Designing a minibinder against the Photosystem II 11 kDa protein

The target is the Photosystem II 11 kDa protein from Mesangiospermae.

Target sequence: MVRAEDVKKEDDEGDKGVLGAITSLLDPNEKTSLGKVLPKAYLKSAREVVKTLRESLKEETKDISKFRRNADAAKESIREYLNGWRGQKRVVGEESYIALEKAIRSLASFYSKAGPSAELPQDVKSSILEDLNNAEAFL

Starting binder sequence: QKKRYKRIKKRLKRLIRRAERLSKRAKKKNKAKPAFAILAIIVYLELLRMDDDEDIDEMEKIVERFEEFFEEYEREIEEEEED

Computed backbone of the complex, before any changes:
Amino acid sequence: MVRAEDVKKEDDEGDKGVLGAITSLLDPNEKTSLGKVLPKAYLKSAREVVKTLRESLKEETKDISKFRRNADAAKESIREYLNGWRGQKRVVGEESYIALEKAIRSLASFYSKAGPSAELPQDVKSSILEDLNNAEAFL
Amino acid sequence: QKKRYKRIKKRLKRLIRRAERLSKRAKKKNKAKPAFAILAIIVYLELLRMDDDEDIDEMEKIVERFEEFFEEYEREIEEEEED
């Protein structure tokens, strides 16, 4: 009897503790590696852009299918990032935002002028990779 | 000036949708280099659509340039599909 009552009470208490933990996980903000508090959704989206765009810019793979998957992932990540966060007052002043804006514009601006068949020049590629490193430092 | 601005923004939205369809078709054909270029161009067109400060004349030139580009690329894909 005592054991059953203790287990029930402990389970009830555990359920409240679990709800408290779940509520804490729903916090819309996260502290970055540098101690800044920013929206979790922003950080997740920005980190995904850094990850996927860097992967797409890696020097060649002979695996065309992998190259395409990387390009698709980068495009989707960038689109989601721009749709969700471009112009948002909470983030427009952040170093990560400024660096990502530069990287994305450099990539897009190059192809807008050079056309669909052009190779991405090493100096543009290196500049974009540097911007991604700068952004990541604040994410 | 507002009327012209609204029209060019609508053309940009249509151009983006066209680029999305082309990206899917290029994916089916396993074309790596043009698919990445199209994706980068989609990103550029999204930025242009979101910007409020862009020169309307410049936007029209850009839209015309990409309409020509997509028309040419669509023709390339169609030739491959006929094989």

The structures and binding effects here are computed predictions, so experiments might show something different.

How would you characterise the impact of the binder replacements K31R+F36M on the bound state? It is predicted to be essentially unaltered, so the starting design remains the current lead. Loop position 31 makes no lasting target contact with either side chain. In helix 2, methionine keeps the phenylalanine's contacts with target S56, F67 and Y111, though it loses A71 and L107.

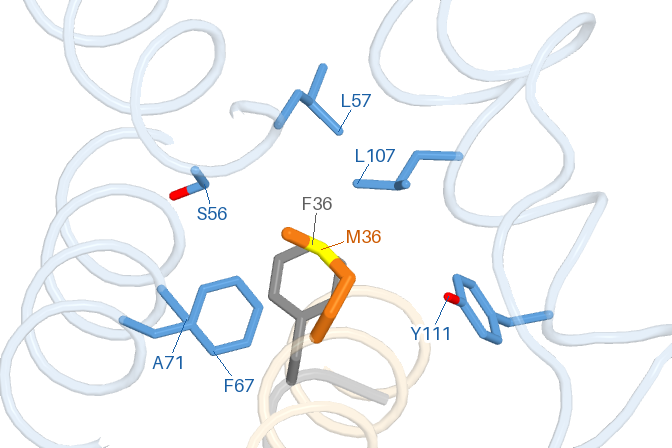
F36M beside target S56, F67, A71, L107 and Y111, with the old side chain gray, the new one orange and target residues blue. Throughout, dashed lines are the polar contacts of just the one model drawn; the description keeps to bonds found in a majority of the models.

Would the A32W+V43L mutant hurt the binder's grip on the target? No, predicted binding holds steady, and the current lead stays. Both larger side chains find room along helix 2: W32 trades target I64 for R68 and D72 while keeping F67, and L43 reaches beyond target I78 to L82 and I104. The binder shifts, however, and its E20 loses a salt bridge to target K75, perhaps offsetting the gains.

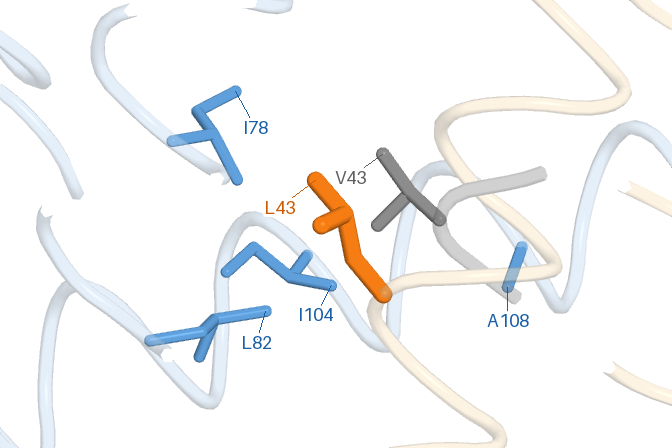
V43L among target I78, L82, I104 and A108.

Hypothetically, would F36L+A40L make binding worse or better? Worse, the model predicts, and the pair is dropped. In the current lead, both helix 2 positions rest against target L107 and Y111. The mutant cannot be placed reliably on the target, so neither replacement can be singled out.

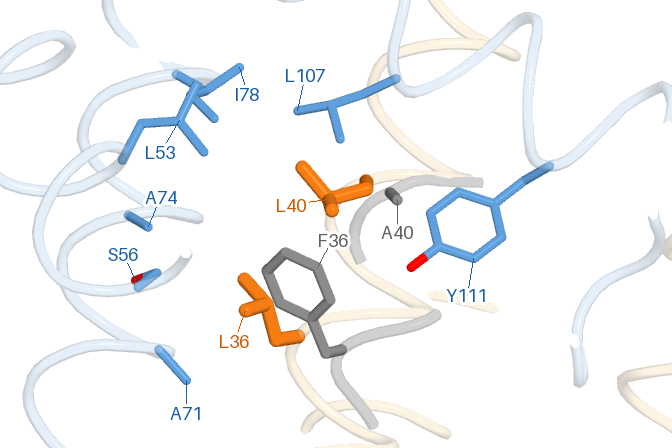
F36L+A40L with target residues including S56, A71, L107 and Y111.

What does E20Y+F36V do to the bound state? It is predicted to destabilise it, and neither replacement is kept. Tyrosine removes the helix 1 charge that pairs with target K75 and R79, while valine is much smaller than the ring lying against target F67 and Y111. Either loss could matter, but there is no trustworthy structure to inspect.

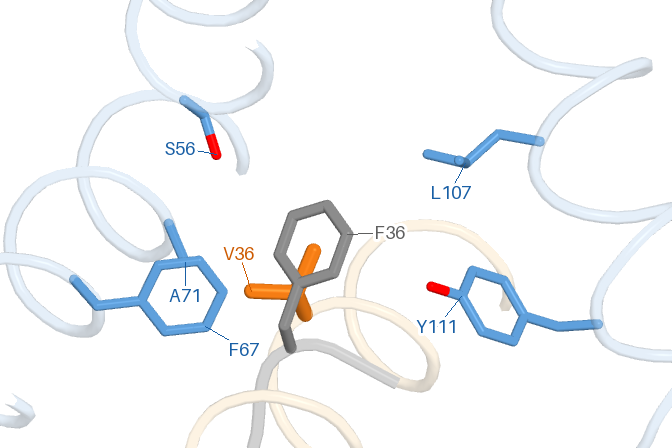
F36V near target S56, F67, A71, L107 and Y111.

Would A35P+F69W loosen the binder's hold? No, binding is expected to stay level, leaving the current lead in place. P35 in helix 2 sits more snugly against target R68, and W69 in helix 3 extends a contact with target P116 across S112 to P116. Meanwhile, binder K27 loses its salt bridge to target D72.

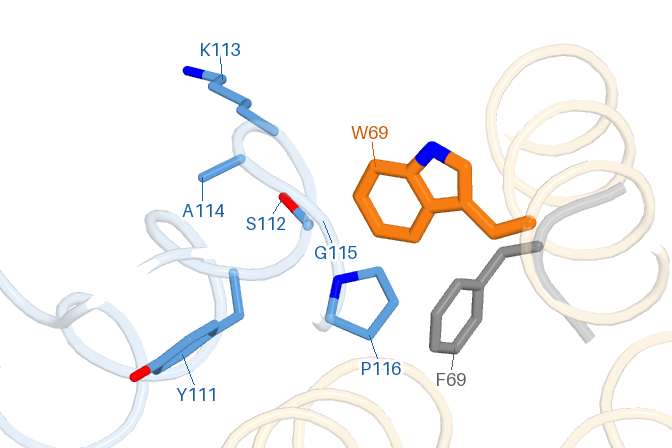
F69W along the target stretch from Y111 to P116.

Would R65Y make this a worse binder or a better one? Worse in the prediction, so arginine stays. From helix 3, it hydrogen-bonds to the backbone of target S112 and K113. A rigid, neutral tyrosine probably cannot reproduce those bonds, though the mutant's placement is too uncertain to confirm this.

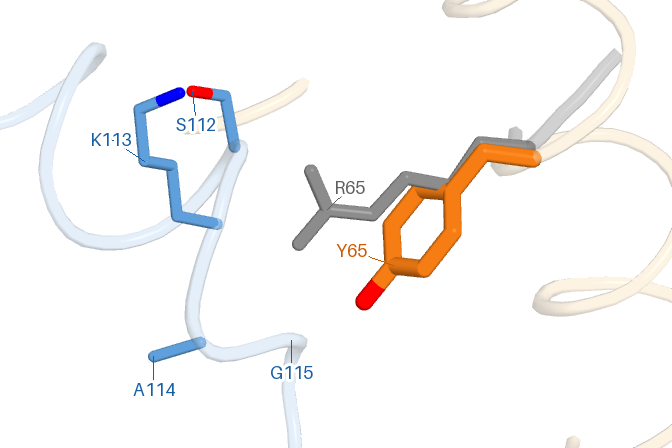
R65Y beside target S112, K113, A114 and G115.

How does L47P affect the bound state? The modelled complex is destabilised, and the mutant is set aside. L47 lies against target L82, R86 and R105 and shares a backbone hydrogen bond with R86. Proline offers less greasy surface and may distort helix 2, although no dependable bound arrangement emerges to show it.

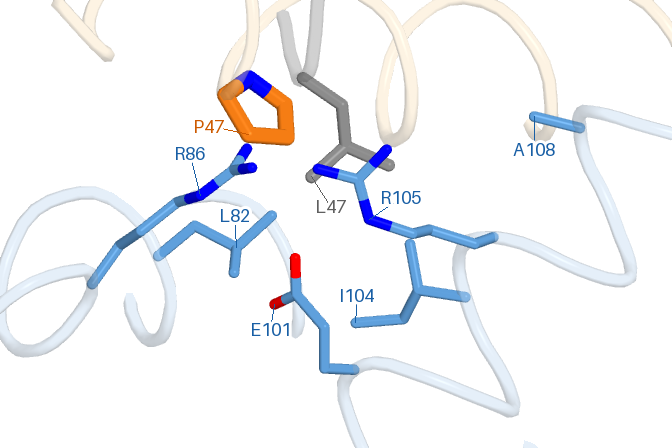
L47P with target residues including L82, R86 and R105.

Would A32P+P34I weaken the grip? No, computed binding is about the same, and the pair is not adopted. At the start of helix 2, where proline is generally easier to accommodate, P32 keeps alanine's contacts with target I64 and F67. I34 closes in on target P116, while binder F69 lets go of it.

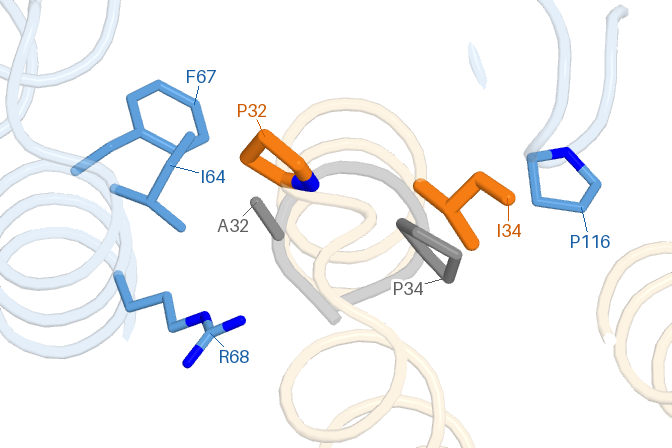
A32P+P34I near target I64, F67, R68 and P116.

Is binding worse or better with L39Y+M50E? Better, by prediction, and this mutant becomes the current lead. In helix 2, L39 lay against target A71 and K75; tyrosine meets K75 and I78 and hydrogen-bonds to the backbone of K75 and R79. E50 gives up target L82 and N83 but stays beside the positively charged R86. Tyrosine's combination of ring and hydroxyl may help, but the binder also shifts, and the credit cannot be divided.

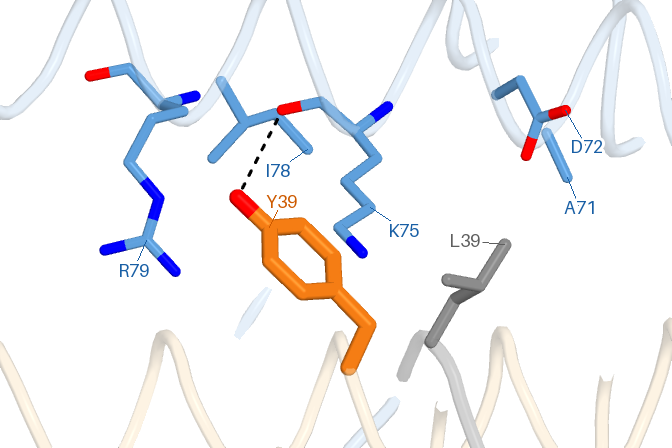
L39Y among target A71, D72, K75, I78 and R79.

What is the impact of A40I+V43I on the bound state? It is predicted to be stabilised, and both replacements join the current lead. In the middle of helix 2, I40 adds target A108 to alanine's contact with L107, while I43 retains target I78, L82 and I104. Together they plausibly fill this hydrophobic surface more completely. Binder E50 also gains a salt bridge to target R86.

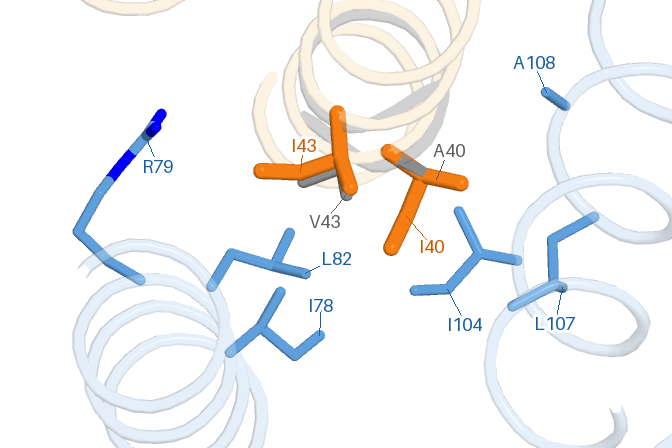
A40I+V43I with target residues including I78, L82, I104, L107 and A108.

Would A37G hurt the binder's grip? Yes, it weakens predicted binding, so alanine stays. Its methyl group nestles against target Y111 and P116, which glycine only grazes. Glycine's flexibility may also unsettle helix 2.

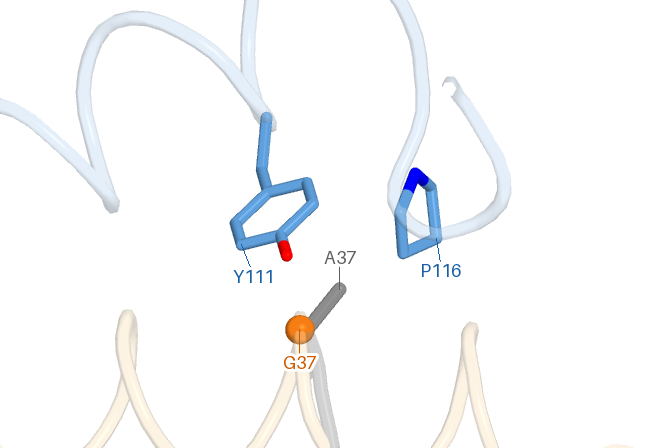
A37G beside target Y111 and P116.

Would E46M leave binding worse or better? Neither, according to the model, and the current lead is unchanged. From helix 2, E46 forms salt bridges with target R79 and R86, whereas methionine merely brushes R86. Those bridges therefore seem to contribute little overall.

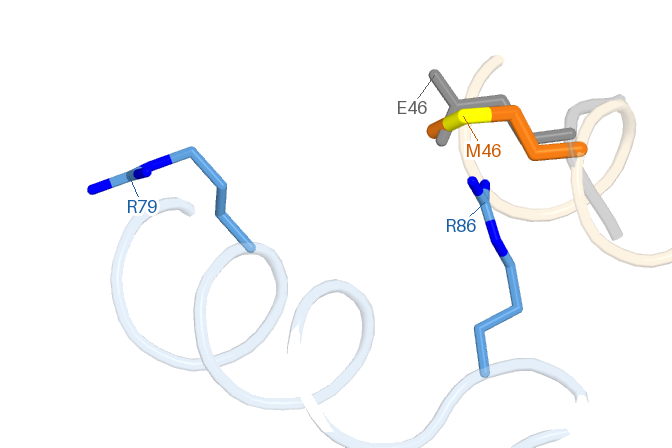
E46M near target R79 and R86.

How does the bound state respond to N30G+F69Y? It is computed to be much the same, so neither replacement is kept. Loop position 30 only skims the target either way. In helix 3, tyrosine preserves the ring's contacts with target Y111, G115 and P116 while losing S112, which binder R65 now leans on.

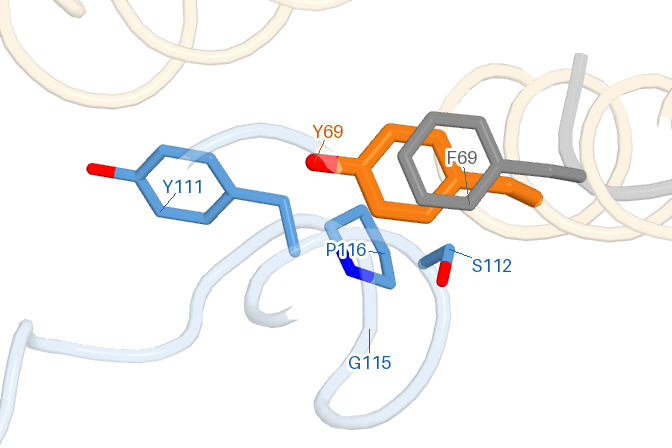
F69Y beside target Y111, S112, G115 and P116.

Would Y44K+E46D cost the binder some grip? Yes, binding is expected to weaken, and this helix 2 pair is discarded. K44 keeps target A108 but loses R105, whose positive charge may repel it. The shorter D46 no longer bridges to target R79 and R86. Since E46M was tolerated, suspicion falls on Y44K, though it is not tested alone.

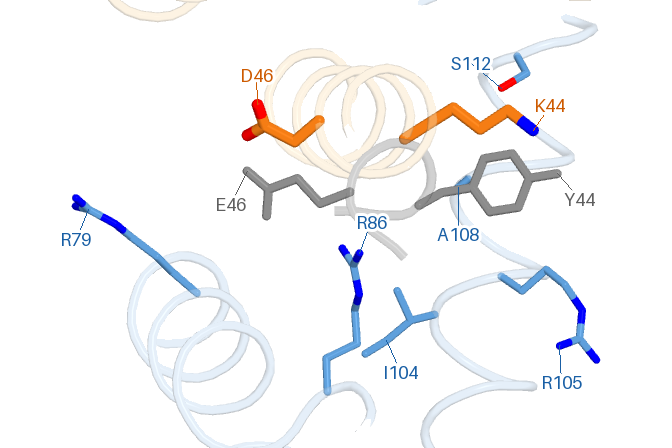
Y44K+E46D with target residues including R79, R86, R105 and A108.

Hypothetically, is I40D+E50Q worse or better at binding? Far worse in the prediction, and the current lead stands. D40 puts a charge against target L107 and Y111, where isoleucine offered hydrocarbon to L107 and A108. Stripping water from that charge is probably costly. However, Q50 also trades the salt bridge with target R86 for a hydrogen bond to N83, and the binder moves, so the blame may be shared.

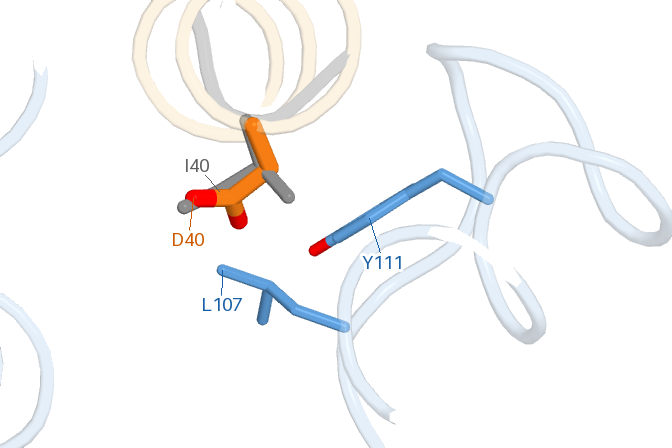
I40D near target L107 and Y111, with the old binder laid onto the new pose.

What effect does A37M+Y73R have on the bound state? It is predicted to be destabilised, so the pair is left behind. M37 still touches target Y111 and P116, and R73 in helix 3 still touches P116, while binder P34 loses target S117. These contacts do little to explain the result, though crowding at position 37 is possible.

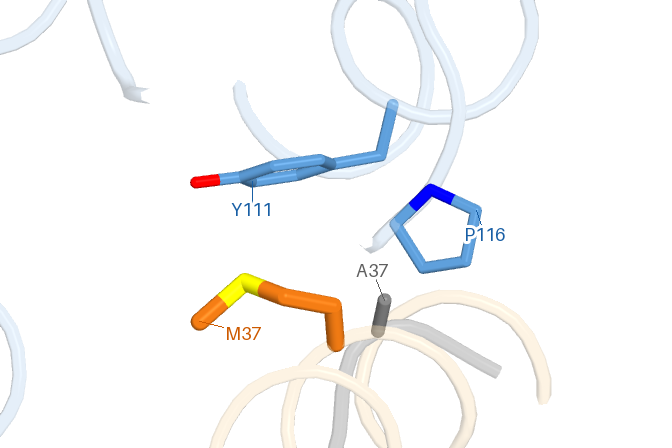
A37M beside target Y111 and P116.

Would I41L harm the binder's hold? No, modelled binding holds steady, and isoleucine is retained. Leucine reaches from helix 2 to target Y111 and S112 as well as the original A108, while binder E46 loses its bridge to target R79. The wider contact brings no evident benefit.

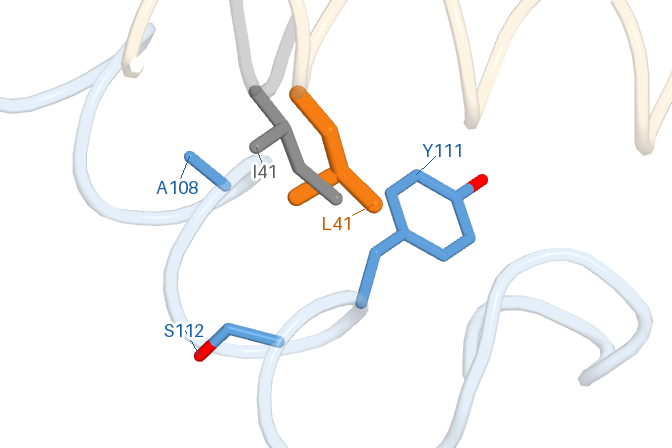
I41L among target A108, Y111 and S112.

Does P34E make binding worse or better? Neither is predicted, so proline stays. Near the start of helix 2, glutamate keeps the contacts with target P116 and S117 and adds a hydrogen bond to S117, which may simply replace one with water.

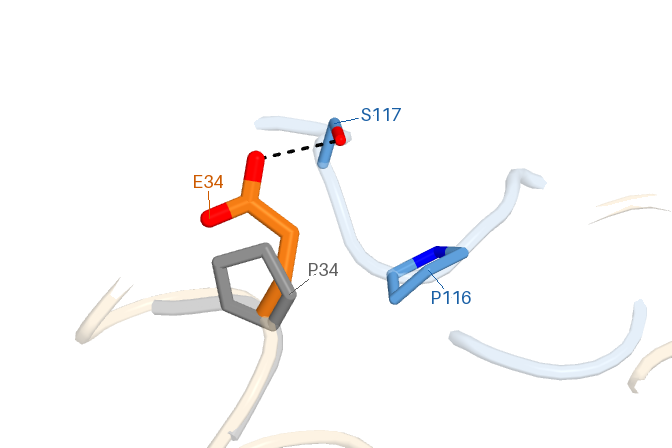
P34E next to target P116 and S117.

How would you characterise the impact of K27F on the bound state? It is predicted to be greatly stabilised, and the mutant becomes the current lead. In helix 1, lysine paired with target D72 but sat near the like-charged K75. Phenylalanine instead settles against target I64, F67 and R68, probably both covering a hydrophobic patch and relieving repulsion. The binder shifts, bringing its F36 against target S56 and its I38 against target P116.

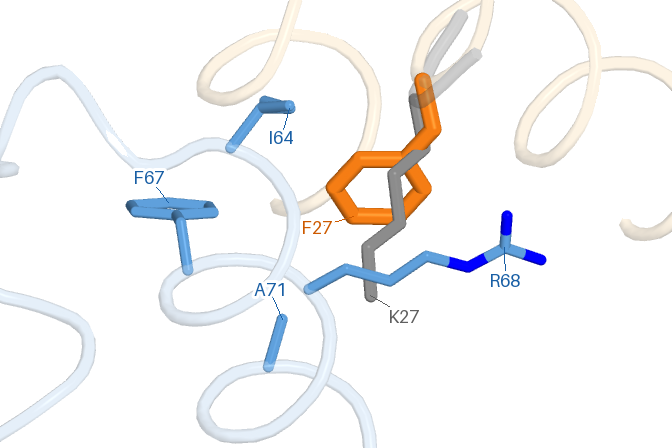
K27F near target I64, F67, R68 and A71, with the old binder laid onto the new pose.

Which design is best overall? The one carrying K27F+L39Y+A40I+V43I+M50E, which has a confidently modelled interface and is predicted to bind far better than the start.

Final sequence: QKKRYKRIKKRLKRLIRRAERLSKRAFKKNKAKPAFAIYIIIIYLELLREDDDEDIDEMEKIVERFEEFFEEYEREIEEEEED

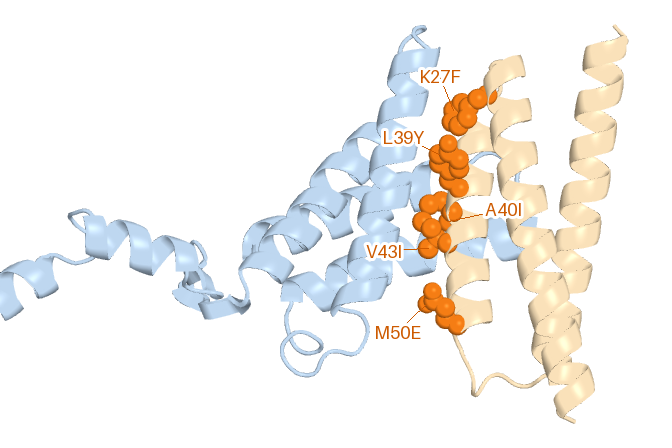
The whole final complex, with the target pale blue, the binder pale orange and side chains that differ from the start as orange spheres.

What does this target want from a binder? The predictions favor a largely hydrophobic face on helix 2, flanked by aromatic rings from the other helices. The clearest gain is phenylalanine at binder position 27, facing target I64 and F67. They also favor isoleucines at 40 and 43, tested together, against target L107, A108 and I78. Binder Y39, introduced alongside E50, ends up lying on target A71 and K75 and hydrogen-bonding to D72. Position 36 suits phenylalanine and appears to tolerate methionine, while 37 suits a small alanine against target Y111 and P116. Binder F69 and Y73 cover the target loop around P116, with no sign that a larger ring at 69 helps.

What should be avoided? The predictions disfavor glycine at binder position 37, proline in place of L47 and tyrosine in place of R65. Paired replacements argue, less certainly, against a negative charge at 40, lysine at 44, bulk at 37, and leucine or valine at 36. Polar contacts need judging individually: losing the salt bridges of binder E46 or adding a hydrogen bond at position 34 leaves predicted binding about where it was.